The target is the ferredoxin-type protein NapF from an unclassified Ruegeria.

Target sequence: MSAARFATSSRRSVLTGRGAVIRPPWSTEASVMEKCTSCGDCVAACPEAILVPGPGRTPVVDFRQGECTFCGRCAETCAEAVFTDVSERPWTLVASIDPGCMMTSGISCQLCRDSCEEQALRLDFTQRPVGRIVIKAEACTGCGACLATCPVDAITLSPNETANV

Starting minibinder sequence: SELSDEEMVERAFEILREYPAFRRHYRLFREFRNSEEFRRGERRLFRYFRRYGDRLSFYEKLFILYMYVRKEAFRFFRRHGISYEELEIR

Structure prediction before any mutation:
Amino acid sequence: MSAARFATSSRRSVLTGRGAVIRPPWSTEASVMEKCTSCGDCVAACPEAILVPGPGRTPVVDFRQGECTFCGRCAETCAEAVFTDVSERPWTLVASIDPGCMMTSGISCQLCRDSCEEQALRLDFTQRPVGRIVIKAEACTGCGACLATCPVDAITLSPNETANV
Amino acid sequence: SELSDEEMVERAFEILREYPAFRRHYRLFREFRNSEEFRRGERRLFRYFRRYGDRLSFYEKLFILYMYVRKEAFRFFRRHGISYEELEIR
């Protein structure tokens, strides 16, 4: 068992894994807590099935089930003012690569880089033993495709907090 | 002595069927083998190997394939009601 799965995951699944829950694109913790009626329409509408009921049956993202394609159906179906305009930035999520990555152990795996349509992942040849994948945060959309593809679950998504100041 | 793509897949499934949850739910494991979910993942992975495989040894490819198929199998089982706890993952 990789240390990343034990160290970064809580003893509880979706609710307490890495502290705060991840809200759907174009929503925030504040908009959900203030406006969501827990109707479940966005959960049912997600074609990738990555939205699940969270605390109080409010929606959360579970990237273990897939990736966000930014299709906007969650925002489109919501009868409340939970979601902003889908032309706006969907969230501040950015990927990070944990030490459990195969490249740390000498296997030159680049599956995550190959899967990234935004080309936010690059190979840094200077890192031992076989290089490292590094992330251009400004290019990352937070879609979760790289997380879904990683064979050893060494990728996490978290808000880029510097975007809030 | 290298295996064909199909033989590598068969080798990965031989190893995976010894995983406790897959043995306990062998019918579902066989359904996964024949599922579109598996075929989609298989196509993605072998496309990757064709593009980048020259930098990987045979054993590295087999390990990547094994871990990838295992992850897809876990996802398939989750969709069919098998809990994370029963799969022994967190």

All structures and binding effects here are model predictions, and experiments might show something different.

Q: What does the binder substitution K71I do to predicted affinity?

A: It reduces it greatly relative to the parent sequence, the best design so far. Lys71 hydrogen-bonds to the target backbone at Leu147, Ala148 and Cys150 and forms a salt bridge with Asp153. Isoleucine can do neither, which probably explains why the variant has no reliable pose.

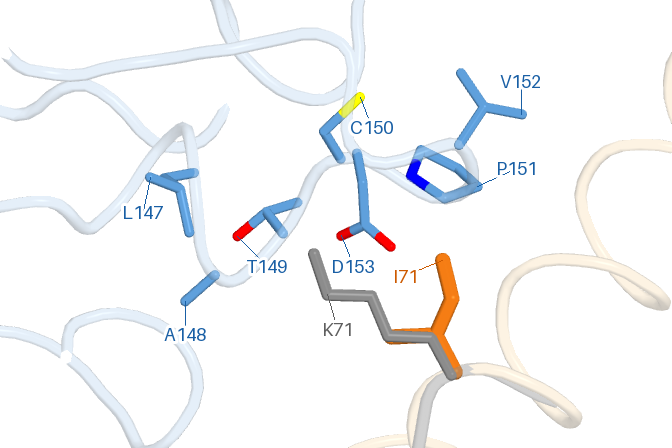
K71I overlaid on the parent pose near target Leu147 to Asp153, with the old side chain gray, the new orange and target residues blue. The close-ups each come from a single predicted structure, whose polar contacts are dashed; some don't hold up in repeat predictions, and the text doesn't count them.

Q: Characterise the predicted binding outcome of E88R.

A: Impaired binding. Binder Glu88 has no steady target contact, yet the charge reversal leaves the docking uncertain. The contacts do not explain why.

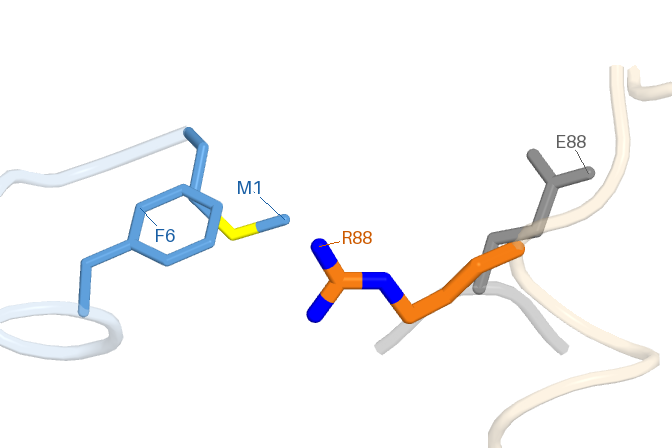
E88R overlaid on the parent pose, with target Met1 and Phe6.

Q: Is the modelled effect of Y84H on affinity enhancing, neutral or detrimental?

A: Neutral, so the parent sequence stays. Like Tyr84 in helix 6, histidine packs on target Arg64 and hydrogen-bonds to it, suggesting that either polar ring serves. Binder Arg78 also comes near the like-charged Arg64.

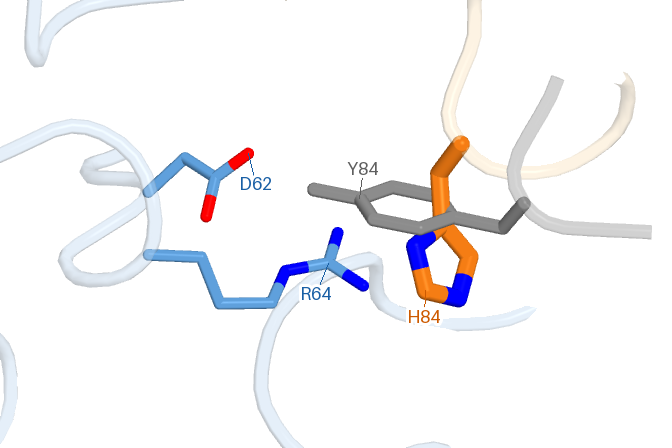
Y84H with target Asp62 and Arg64.

Q: What does R70W do to predicted affinity?

A: It reduces it. Binder Arg70 in helix 5 has no consistent target partner, so no lost contact accounts for the tryptophan variant's unsettled pose.

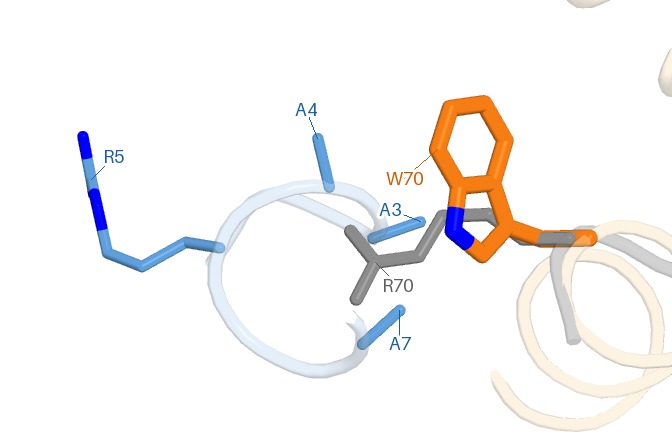
R70W with target Ala3, Ala4, Arg5 and Ala7.

Q: Characterise the expected binding outcome of R44S with Y84R.

A: Impaired binding, with no dependable pose. Binder Arg44 only grazes target Thr149, while Tyr84 engages target Arg64. Facing one arginine with another could cause repulsion, but neither substitution is tested alone.

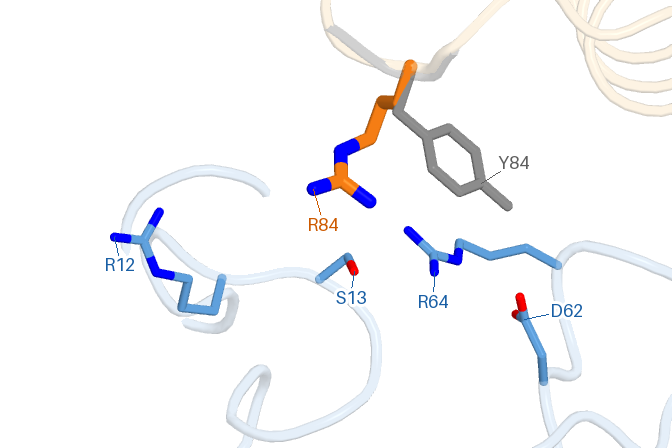
Y84R overlaid on the parent pose, with target Arg12, Ser13, Asp62 and Arg64.

Q: Classify the predicted effect of R51S with Y84F on affinity.

A: Detrimental. Serine cannot keep Arg51's salt bridge to target Asp114, and phenylalanine lacks the hydroxyl for bonding to target Arg64. Either loss, or both, could underlie the uncertain docking.

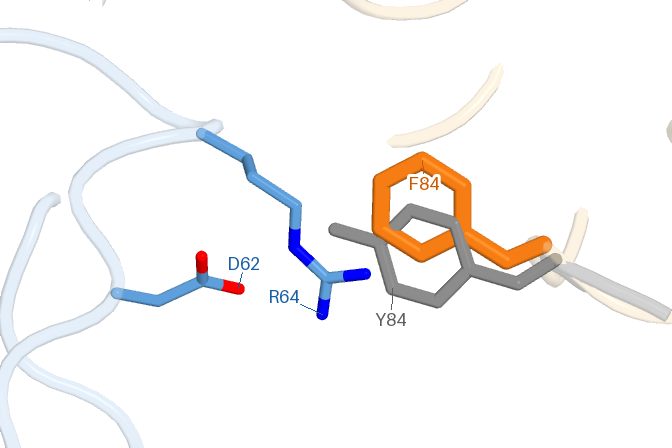
Y84F with target Asp62 and Arg64.

Q: What does E60D do to computed affinity?

A: It leaves it about the same and is not kept. The shorter acid packs on target Ile107 as Glu60 does, although binder Met67 loses touch with target Val152. Shortening appears tolerable when the charge is preserved.

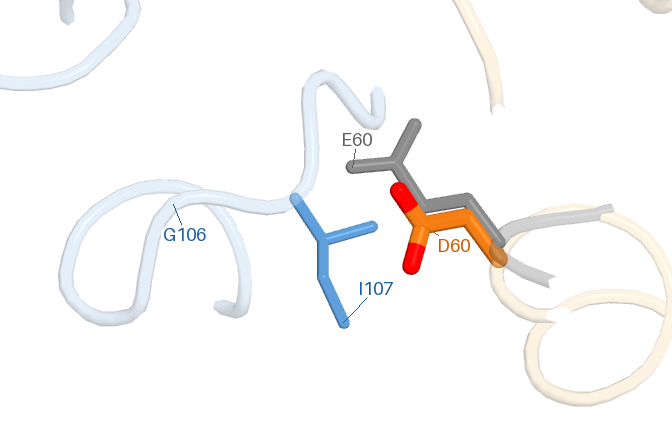
E60D with target Gly106 and Ile107.

Q: Characterise the predicted binding outcome of K71V.

A: Severely impaired binding, without a credible pose. Valine, like isoleucine, is branched and nonpolar. The target's backbone oxygens and Asp153 seem to require lysine's reach and positive tip.

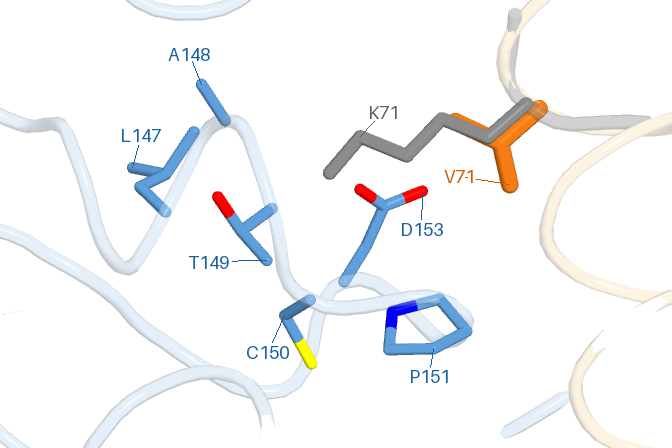
K71V overlaid on the parent pose, with target Leu147 to Pro151 and Asp153.

Q: Classify the modelled effect of L62F on affinity.

A: Enhancing, and this variant becomes the parent sequence. Neither residue touches the target steadily here. Elsewhere, binder Ile64 gains packing on target Cys109, Arg75 on Ala148, and Arg79 bonds to the target's Gln65 backbone. The larger ring may act indirectly, by adjusting how helix 5 sits.

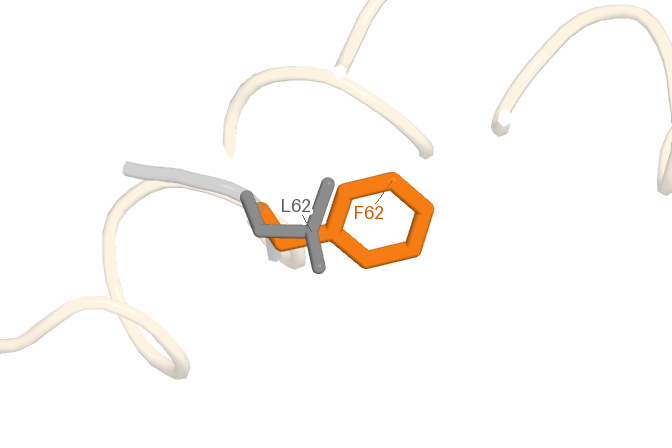
L62F, with no target residue close enough to draw.

Q: What does Y48K do to predicted affinity?

A: It reduces it sharply. Tyr48 in helix 4 bonds to the target backbone at Ser108 and Gln110 and packs on Gln110, Leu111 and Asp114. Lysine only packs on Asp114 and bonds to its backbone. Binder Tyr52 picks up Gln110, but Lys71 loses its bond to target Leu147. A flexible chain apparently cannot replace the broad ring and its hydroxyl.

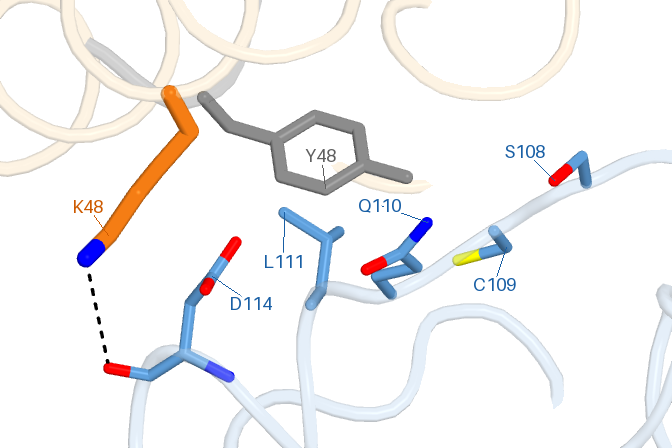
Y48K with target Ser108 to Leu111 and Asp114.

Q: Characterise the computed binding outcome of E60R.

A: Greatly impaired binding. Glu60 rests on target Ile107, whereas the arginine variant has no trustworthy placement. Since aspartate is tolerated, the added length or reversed charge is the likely cause.

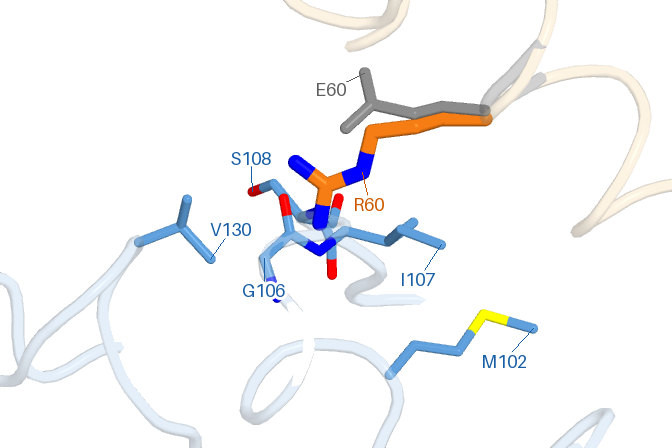
E60R overlaid on the parent pose, with target Met102, Gly106, Ile107, Ser108 and Val130.

Q: Is L45R predicted to be enhancing, neutral or detrimental for affinity?

A: Strongly detrimental. Leu45 in helix 4 makes a hydrophobic contact with target Leu111. A charged group probably suits that surface poorly, and the binder no longer docks convincingly.

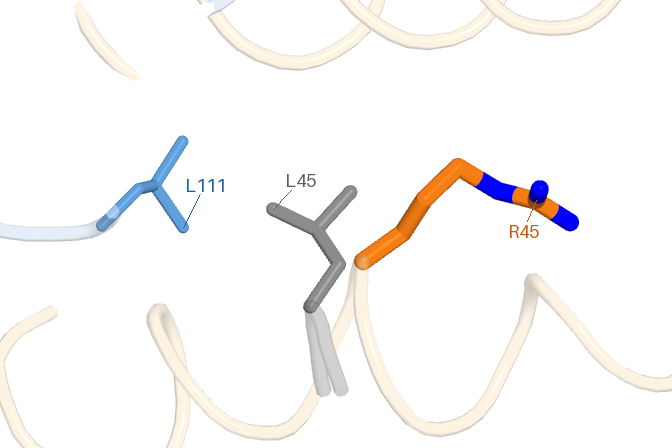
L45R with target Leu111.

Q: What does E72R do to expected affinity?

A: It raises it, and the substitution joins L62F in the parent sequence. Glu72 just brushes target Ala148, Arg72 has no steady contact, and binder Arg75 stops packing on Ala148. These contacts do not explain the gain, though a longer-range charge effect is possible.

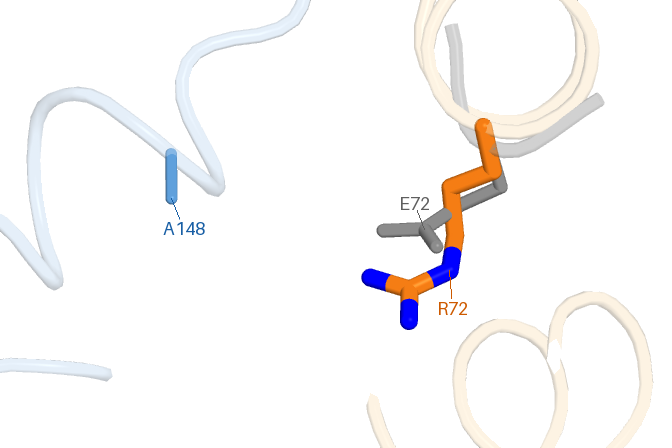
E72R with target Ala148.

Q: Characterise the predicted binding outcome of R44F.

A: Essentially unchanged binding, so Arg44 stays. Arginine skims target Ser115 and Thr149, while phenylalanine packs on both and on Leu111. Binder Ile64 also reaches Leu111, but Tyr68 leaves it, Phe63 leaves target Ala3, and Glu60 loses its bond to the target's Ser108 backbone. Gains and losses seem to cancel.

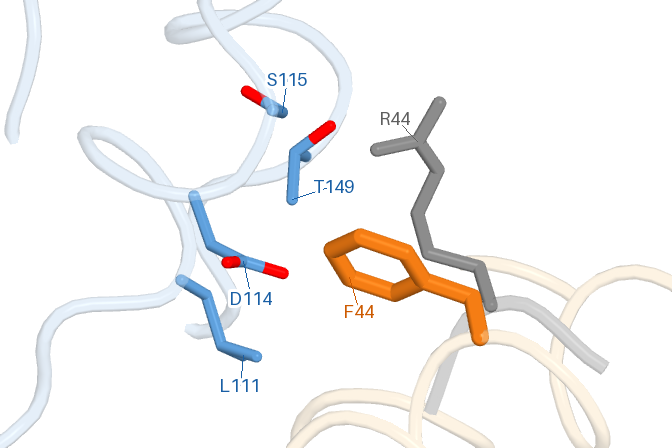
R44F with target Leu111, Asp114, Ser115 and Thr149.

Q: Classify the modelled effect of F63M with M67Y on affinity.

A: Enhancing, and both enter the parent sequence. Phe63 packs on target Ala3, Phe6, Met102 and Ile107; methionine keeps Phe6 and Ile107 and trades the others for Met1 and Arg5. Tyr67 retains Met67's packing on target Met102, Pro151 and Val152, adds Phe6, and bonds to the backbone of Ala3 and Phe6.

Binder Tyr59 and Glu60 gain hydrogen bonds to target Arg5 and Ser108 respectively, and Lys71 packs on Thr149, while Ile64 loses Met102. The pair appears to grip the target's N-terminus better, but their separate contributions are unknown.

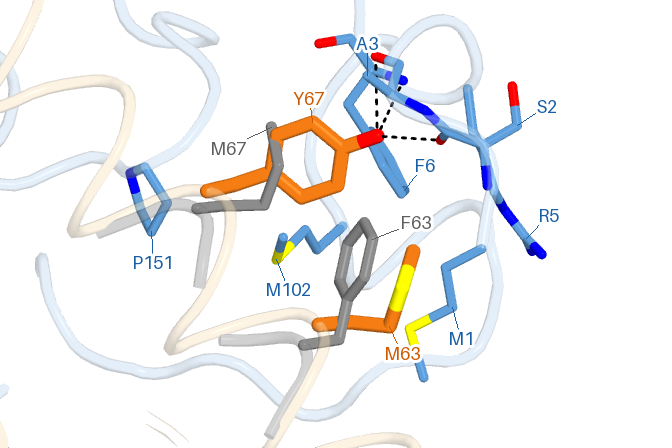
F63M and M67Y with target Met1, Ala3, Arg5, Phe6, Met102 and Pro151.

Q: What does E60I with Y67R do to predicted affinity?

A: It reduces it greatly, leaving no reliable pose. Isoleucine cannot form Glu60's hydrogen bonds to target Ser108, and arginine puts a charge where Tyr67 meets hydrophobic target Phe6, Met102, Pro151 and Val152. Either could be responsible.

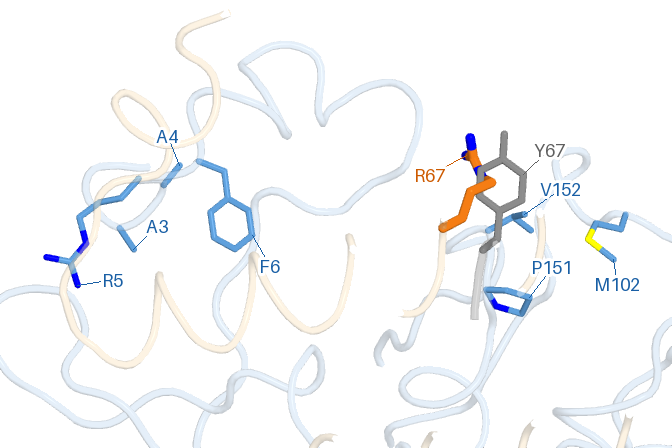
Y67R with target Ala3 to Phe6, Met102, Pro151 and Val152.

The best design overall carries L62F, F63M, M67Y and E72R. Its interface is confidently modelled, and its predicted binding is far better than at the start.

Final sequence: SELSDEEMVERAFEILREYPAFRRHYRLFREFRNSEEFRRGERRLFRYFRRYGDRLSFYEKFMILYYYVRKRAFRFFRRHGISYEELEIR

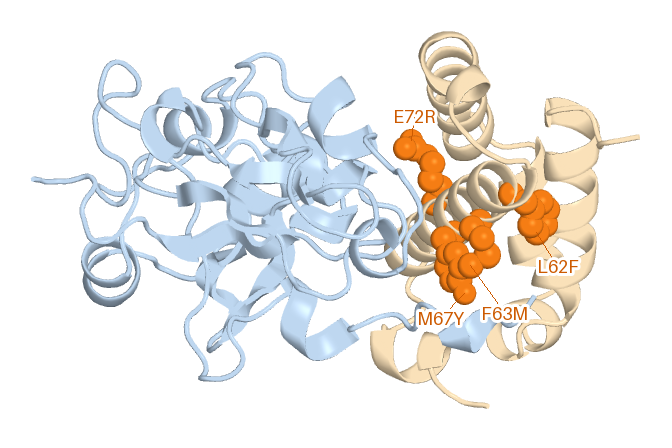
The final complex, with the target pale blue, the binder pale orange and the changed side chains as orange spheres.

For this target, the predictions favor an interface carried by binder helices 4 and 5. Position 71 calls for lysine, facing the target's Leu147 to Cys150 backbone and Asp153. Position 48 suits tyrosine against target Gln110, Leu111 and Asp114, and Arg51 adds a salt bridge to Asp114. Position 60 takes an acid beside target Ile107 and Ser108. Met63 and Tyr67 together cover the target's N-terminus and neighboring hydrophobic patch, and position 84 accepts a polar ring against target Arg64. Phe62, which touches target Met1 in the final model, and Arg72 are favored for less clear reasons.

The predictions disfavor branched nonpolar residues at 71, lysine at 48, and arginine at 45 or 60. They also disfavor Trp70 and Arg88, so a position without steady target contacts is not necessarily free to change.